# Fitting a nanobody to an acidic, aromatic surface

How do you take hold of a surface that mixes carboxylates with aromatic rings? A carboxylate gives up its water reluctantly and needs a polar partner in return, while a ring gains from being covered. Our site sets the two side by side, on β-strands and neighbouring loops of a Streptomyces protein annotated as sarcoplasmic reticulum histidine-rich calcium-binding protein.

Here is the target: MRIRATVAAVTGALALSALAVPAAQADGGFGDTRITKVVVDGDNKVSVGISSPKTITVSVTATDDSGILGAEEFSLEGPDYGYFSTGKPTCKASSSTTSTCTASVLVDPKVDMLSNANAGTWYVSAWIDAKDDDYIWKDKAGSFQFQRASQLTVNASPEPVKKGRTITVTGKLSRANWETLKYAGYTNQSVNLQFRKKDSNTYSTLKTIKSNSTGNLSTTVTASTDGYFRYSFAGTTTTPAINAAGDFVDVQ

And here is our starting binder, a nanobody of 124 residues: QVKLEESGGGLVQAGGSLRLSCAASERLPSTYLVAWFRQAPGAEREFVAVIKLRGGKTYYADSVKGRFTISRDNAKVTVYLQMNNLKREDTAVYFCAVKTSNGVLGKEEGYDYWGQGTQVTVSS

Predicted complex (target, then binder):
């Protein structure tokens, strides 16, 4: 008689009796558990290229008067339905009240089906349990930038060059395209042309130019003295800052 | 090993409403996500909505925002898709899916368990 309750009846009847109300996406908690710090990869920036897997490491510091028992897997959530869950965190106490819980997740651009629209600001969701059964849940406990890895080149020519003559400085700004798994030119971005004298450690900006429709950079300067030219890109929320290696020009 | 069964599909006039249900064969861990995808004839399967079982956070495809609502019961056995103001372009087979792994929420390849689908037909 108990078996005559069919699997279909269980699914259909239970659904009929329990119309779920959409749960609020709000923080929650009980007691005095608090999250005091969240760090992703040390500097809250993650850069992913087109080939090599990247390990994201998340550290969440929390306090409770009873001490911290543990944490659930952290969630990393970003634009265009971006989502990763870490492994189970390991918590290490720094005092009787305070622990840092750390977990990692592997992001593989060849496997995880990233889109370019996944780049930008991502958030860490965290659930922390205290030893006295207090807890905290924060949907946006911390944030980080999830970025398309950048590349930047420079070439200054001719060299050697006579003082007063024109140097043409070319280059290319590109970033990972996760949909094609190739680097593609990063267009219409402000890039600084910088120079340092041969015997100086300090670059200064000579001018700012825009990358063209294919990510290419080209401008001219007048030769003055021996030194190094480079392009410098300040970055965006979706693409890391980068400096090209200096290119020496011998001015005669 | 998780089995999913969709129900509540059918024929409905444009502007009407339907409520789909997705029943799991067992209680799902709170770290799992449950999504709805749909496939119109001759089209690729496309993302509709997803809910995190922990905390109940939801995400929607732009084409359904404001019209569709995904929800769950507190036992985490049944997930619902309330579809309001239905349009002809909503005609599709609707699939329930469960995500246990990492990856992007809107890509079908990231989902580990799938239901058989339920037909929704929106007539003018």
């Amino acid at each position: 008689m108990r078996i005559r309750a069919t699997v279909a009846a269980v699914t259909g009847a239970l659904a009929l009796s329990a119309l779920a109300v959409p749960a609020a996406q709000a923080d929650g908690g009980f007691g005095d558990t608090r999250i005091t710090k969240v760090v992703v990869d040390g500097d809250n920036k993650v850069s992913v290229g087109i080939s090599s897997p990247k390990t994201i490491t998340v550290s969440v510091t929390a306090t409770d008067d009873s001490g911290i028992l543990g944490a659930e897997e952290f969630s990393l959530e970003g634009p265009d339905y971006g989502y990763f869950s870490t492994g189970k965190p390991t918590c290490k106490a720094s005092s009787s009240t305070t622990s840092t819980c750390t977990a990692s997740v592997l992001v593989d651009p060849k496997v995880d089906m990233l889109s370019n629209a996944n780049a930008g600001t991502w958030y860490v969701s965290a659930w922390i349990d205290a030893k006295d059964d207090d807890y905290i849940w924060k949907d946006k406990a911390g944030s980080f930038q999830f970025q398309r890895a950048s590349q930047l080149t420079v070439n200054a020519s001719p060299e050697p060059v006579k003082k007063g003559r024109t140097i043409t400085v070319t280059g290319k700004l590109s970033r990972a395209n996760w949909e094609t798994l190739k680097y593609a030119g990063y267009t219409n971005q402000s890039v600084n042309l910088q120079f340092r004298k041969k015997d100086s450690n300090t670059y200064s900006t000579l001018k700012t130019i825009k990358s063209n429709s294919t990510g290419n950079l080209s401008t001219t300067v007048t030769a003055s003295t021996d030194g190094y030219f480079r392009y410098s890109f300040a970055g965006t929320t979706t693409t890391p800052a980068i400096n090209a290696a200096g290119d020496f020009v011998d001015v005669q | 090993q998780v089995k999913l069964e969709e129900s509540g599909g059918g024929l409905v006039q444009a502007g009407g409403s339907l409520r789909l249900s997705c029943a799991a064969s067992e209680r799902l861990p709170s770290t799992y996500l449950v999504a709805w995808f749909r496939q119109a004839p001759g089209a690729e399967r496309e993302f509709v909505a997803v809910i995190k079982l922990r905390g109940g956070k939801t995400y929607y495809a732009d084409s359904v925002k404001g019209r569709f609502t995904i929800s769950r019961d507190n036992a985490k056995v049944t997930v619902y898709l309330q579809m309001n103001n239905l349009k002809r372009e909503d005609t599709a087979v609707y699939f329930c899916a469960v995500k246990t792994s990492n990856g992007v929420l809107g890509k079908e390849e990231g989902y580990d368990y799938w239901g058989q689908g339920t037909q929704v037909t929106v007539s003018s």

Residues are numbered sequentially along each chain, without an antibody numbering scheme. Every structure and binding effect here is a computed estimate, and nothing has been measured. Each variant is built on the best design so far and compared with it. We begin with a nanobody that cannot be placed on the target with any confidence.

## The binder's CDR3 loop

Let's start with N102W. In simulations of the complex, this variant is predicted to bind less favorably than the starting design. A small polar amide becomes a bulky indole, but neither version has a reliable placement, so we cannot point to a lost contact. Asparagine stays.

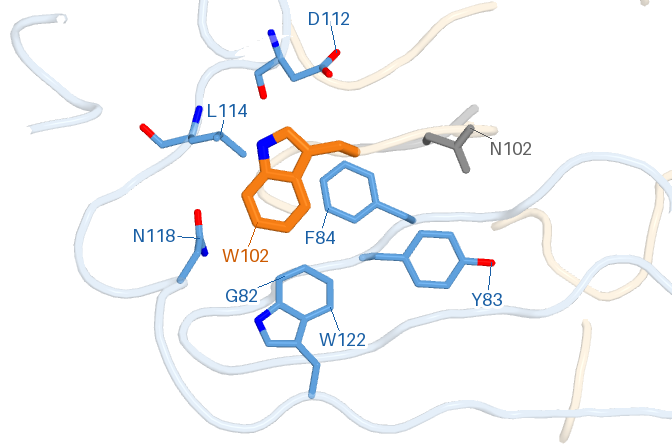
N102W near the target's Y83, F84 and W122, with the old side chain gray, the new one orange and target residues blue. In every panel, a dashed line is a polar contact in that particular model; the text counts only contacts that most of the models share.

Next we evaluate L105Y, and the predicted effect on binding is about neutral. Exchanging a branched hydrocarbon for a phenol leaves the placement uncertain, and we keep leucine.

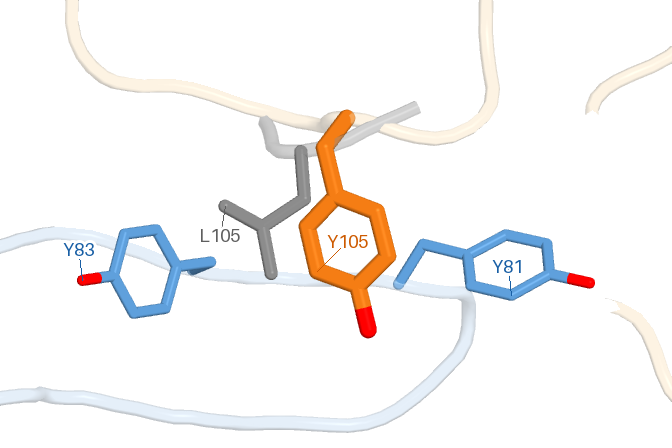
L105Y with the target's Y81 and Y83.

Following G103P, modelled binding is reduced. Proline restricts the backbone and removes its NH donor. Either could matter, though we have no trustworthy contacts to check, and glycine remains.

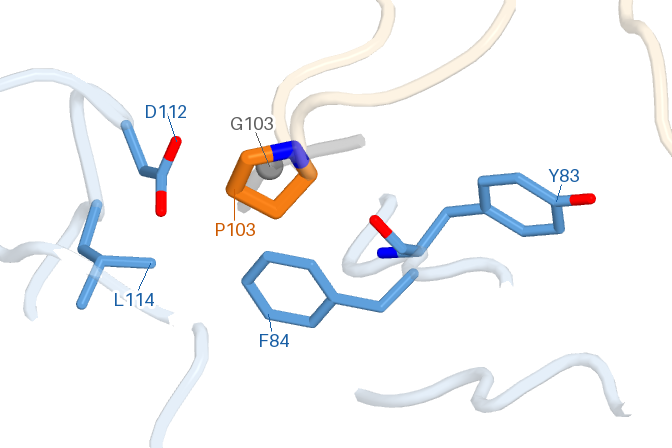
G103P with the target's Y83, F84, D112 and L114.

## The binder's CDR2 loop

Now take G56N. This variant is expected to bind about as favorably as the starting design. Adding an amide side chain does not settle where the nanobody sits, so we leave it behind.

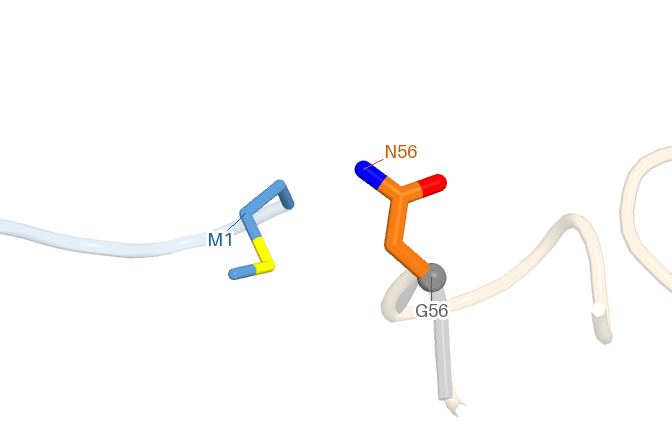
G56N with the target's M1, the old binder laid onto the new pose.

For R54Y, the computed call is neutral. We trade a positive charge for a ring, but the complex is poorly defined before and after, which tells us little about what either residue could do in a settled interface. Arginine stays.

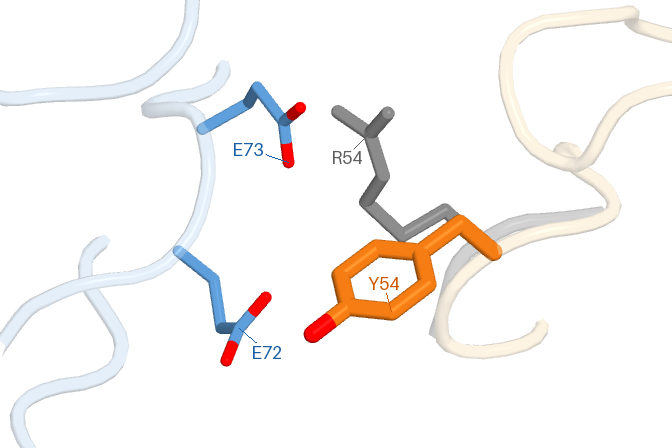
R54Y with the target's E72 and E73, the old binder laid onto the new pose.

Following Y59R, predicted binding is essentially unaltered. This is the opposite exchange, a ring for a charge, and it too yields no dependable placement. We keep tyrosine.

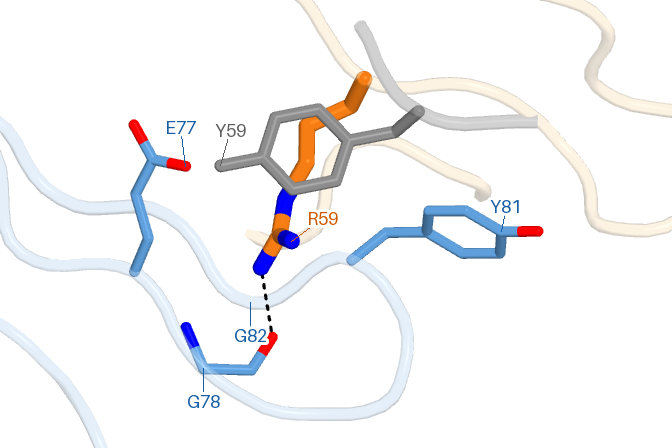
Y59R with the target's E77 and Y81.

Then comes K52R, and in simulations this variant is predicted to bind more favorably than the starting design. Now we have contacts to read. The binder's R52 forms salt bridges with the target's E77 and D139, lies against its Y83 and hydrogen bonds to its S125.

Lysine is positive too, so why should this matter? Arginine reaches farther and ends in a flat guanidinium group that can donate several hydrogen bonds while resting on a ring. That plausibly suits a spot where acids and a tyrosine meet. This becomes the best design so far.

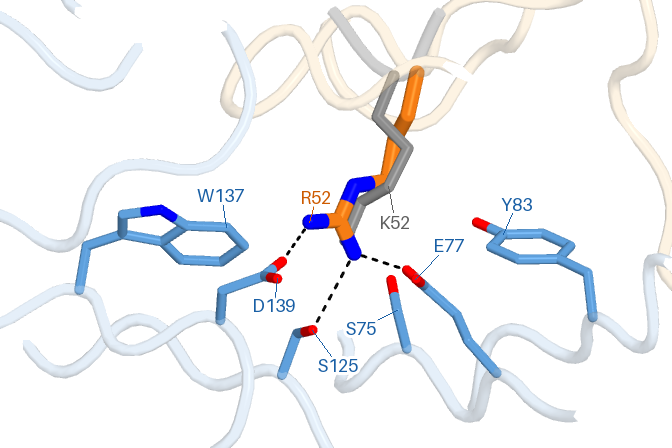
K52R with the target's E77, Y83, S125 and D139.

On that background we evaluate R54I, and the prediction is unfavorable. The binder's R54 lies along the target's E73, pairing with its charge and hydrogen bonding to its backbone. Isoleucine's side chain can make neither polar contact, and the placement becomes uncertain again. Tyrosine was tolerated here, but that was before there was a defined interface to lose. We keep R54.

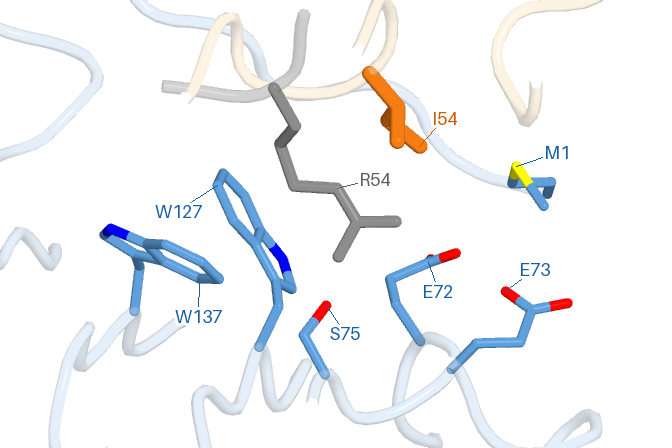
R54I with the target's E72, E73 and W127.

Following R54G, modelled binding is also reduced. The same contacts with the target's E73 go, along with our confidence in the placement. Since removing the side chain fares poorly too, the likely trouble is the missing arginine more than isoleucine's bulk. Again R54 stays.

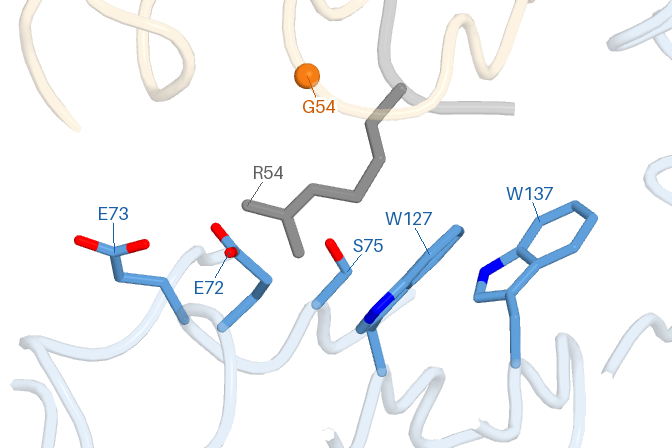
R54G with the target's E72, E73 and S75.

What about K57N? It is predicted to bind less favorably than the best design so far. The binder's K57 bridges the target's E77 and D139 and rests against the latter. Asparagine is shorter and neutral, and with it the complex loses its definition. We can infer that these acids want a charge with some reach, and we retain lysine.

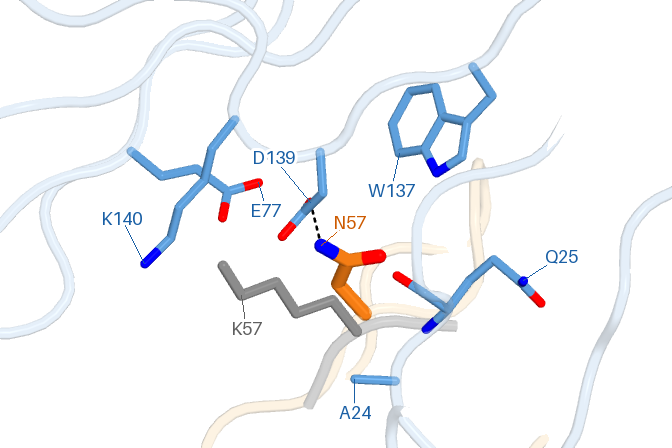
K57N with the target's E77 and D139.

## Around the target's M113 and Y83

We return to CDR3 for G110L, where the computed call is favorable. Glycine only grazes the target's M113, whereas leucine settles against it. Methionine's flexible, nonpolar side chain is a natural partner for leucine, so burying that surface probably helps. The binder also shifts, and its K57 now lies against the target's E77, so the benefit may not be entirely local. We carry L110 forward.

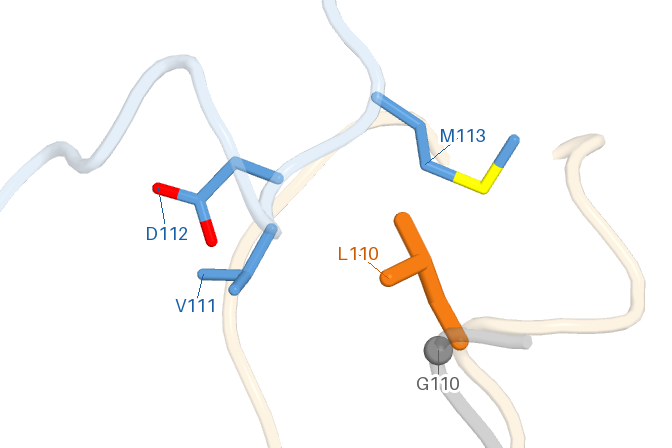
G110L with the target's V111, D112 and M113.

Following R52N and R54S together, predicted binding is sharply reduced. In the best design so far, the binder's R52 pairs with the target's E77 and covers Y83, its R54 pairs with E73 and lies against E72 and E73, and both hydrogen bond to S75. The variant shifts position and offers just a hydrogen bond from N52 to the target's Y83 and one from S54 to its E73.

Short neutral groups apparently cannot replace this combination of charge and surface contact, although we cannot divide the loss between the substitutions. Both arginines stay.

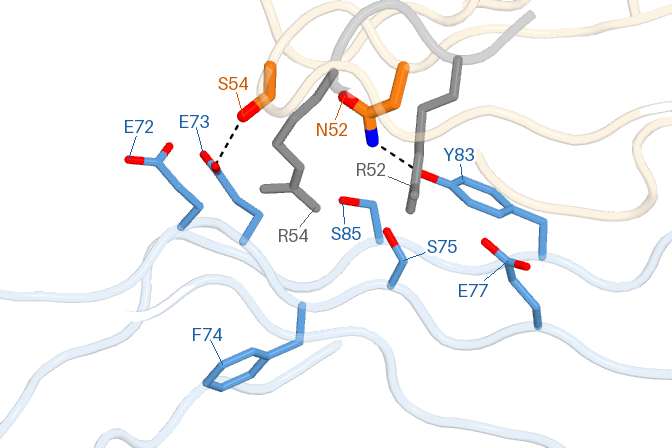
R52N and R54S with the target's E72, E73, S75, E77 and Y83.

In CDR1 we try L33M, and in simulations it is predicted to bind about as favorably as the best design so far. Leucine and methionine both rest on the target's Y83. One nonpolar chain seems to cover the ring as well as the other, and we keep leucine.

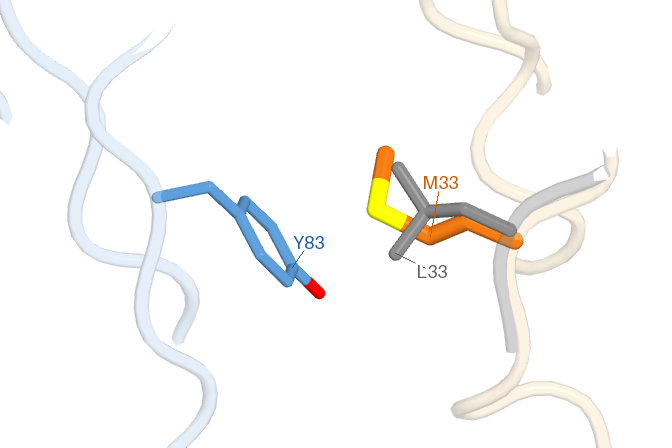
L33M with the target's Y83.

## The Y81 loop and the flanks of the target site

We evaluate V104N in CDR3, and the predicted effect is favorable. Valine only brushes the target's D80, Y81, D112, M113 and N118. With a shift of the binder, asparagine hydrogen bonds to the backbone of the target's D80 and lies against its Y81. Notice that the two side chains are similar in size. The likely difference is that an amide can satisfy exposed loop backbone, which valine's methyl groups cannot. N104 is carried forward.

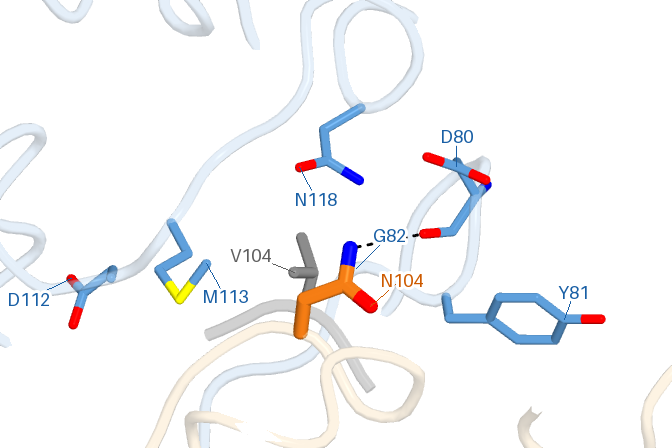
V104N with the target's D80, Y81 and D112.

Following L33F in CDR1 and G55H in CDR2, made together, modelled binding is enhanced. Phenylalanine takes over leucine's contact with the target's Y83. At position 55, glycine makes only glancing contact with the target's A5, A24 and W137, while histidine hydrogen bonds to E72 and rests against W127.

An imidazole is both polar and aromatic, which suits an acid beside a tryptophan. But the binder also moves, and its R52 gains a hydrogen bond to the target's Y83. Neither substitution is tested alone, so the credit belongs to the pair, and we keep both.

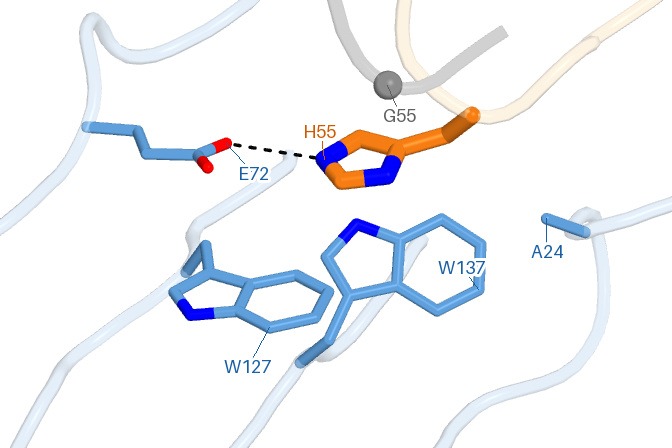
G55H with the target's E72, W127 and W137.

Back in CDR3, the E109Q variant is expected to bind about as favorably as the best design so far. The binder shifts, but glutamine touches the target's M113 just as glutamate does. This contact seems indifferent to the charge, and E109 stays.

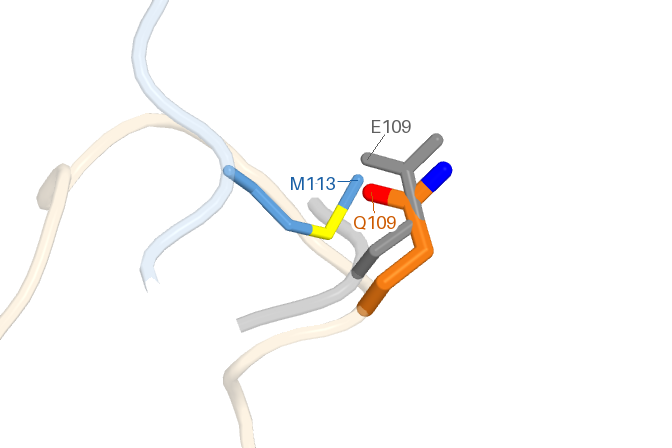
E109Q with the target's M113.

For G106A, the computed call is favorable. Glycine scarcely reaches the target's Y81, and alanine's methyl group makes proper contact with it. Filling a small gap is the simplest explanation, though alanine may also steady the loop. We keep A106.

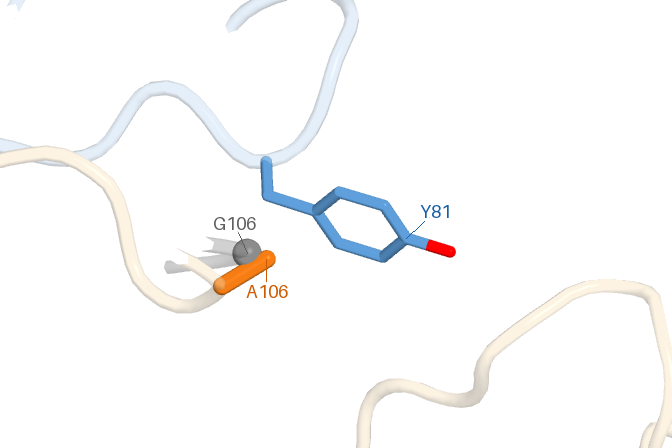
G106A with the target's Y81.

## The assembled interface

The best design overall carries L33F, K52R, G55H, V104N, G106A and G110L. Its predicted binding is far more favorable than that of the starting nanobody, and its interface is modelled with confidence.

Here is its sequence: QVKLEESGGGLVQAGGSLRLSCAASERLPSTYFVAWFRQAPGAEREFVAVIRLRHGKTYYADSVKGRFTISRDNAKVTVYLQMNNLKREDTAVYFCAVKTSNGNLAKEELYDYWGQGTQVTVSS

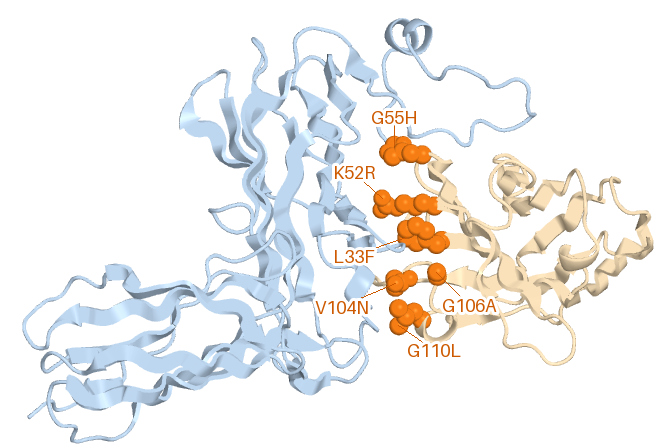
The whole final complex, with the target pale blue, the binder pale orange and side chains that differ from the start as orange spheres.

So what does this target want? For its acids, the predictions favor long, positive side chains in CDR2. The binder's R54 pairs with the target's E73, and its K57 with E77 and D139. Position 52 favors arginine over lysine, although in the final model R52 has exchanged its salt bridges for hydrogen bonds to the target's S75 and Y83, still lying against that ring. The binder's H55, adopted together with F33, joins the target's E72 to a contact with W127 and W137.

For the tyrosines, the predictions favor close cover and hydrogen bonds. The target's Y83 meets the binder's nonpolar F33 and L105, while its Y81 meets F47, Y59, N104 and the small A106. CDR3 also engages the target's main chain: the binder's G103 and L105 bond backbone to backbone with Y83 and Y81, and its N102 and N104 bond to the backbone of S85 and D80. Farther along, the target's M113 favors leucine over glycine at binder position 110, with the binder's K107 and E109 alongside.

The predictions argue against short or uncharged replacements for the CDR2 arginines and K57 once the interface has formed. They also disfavor tryptophan at 102 and proline at 103, though both were tried only before the binder had a reliable placement. What they favor is charge that reaches the acids, snug cover for the rings and methionine, and polar partners for exposed backbone.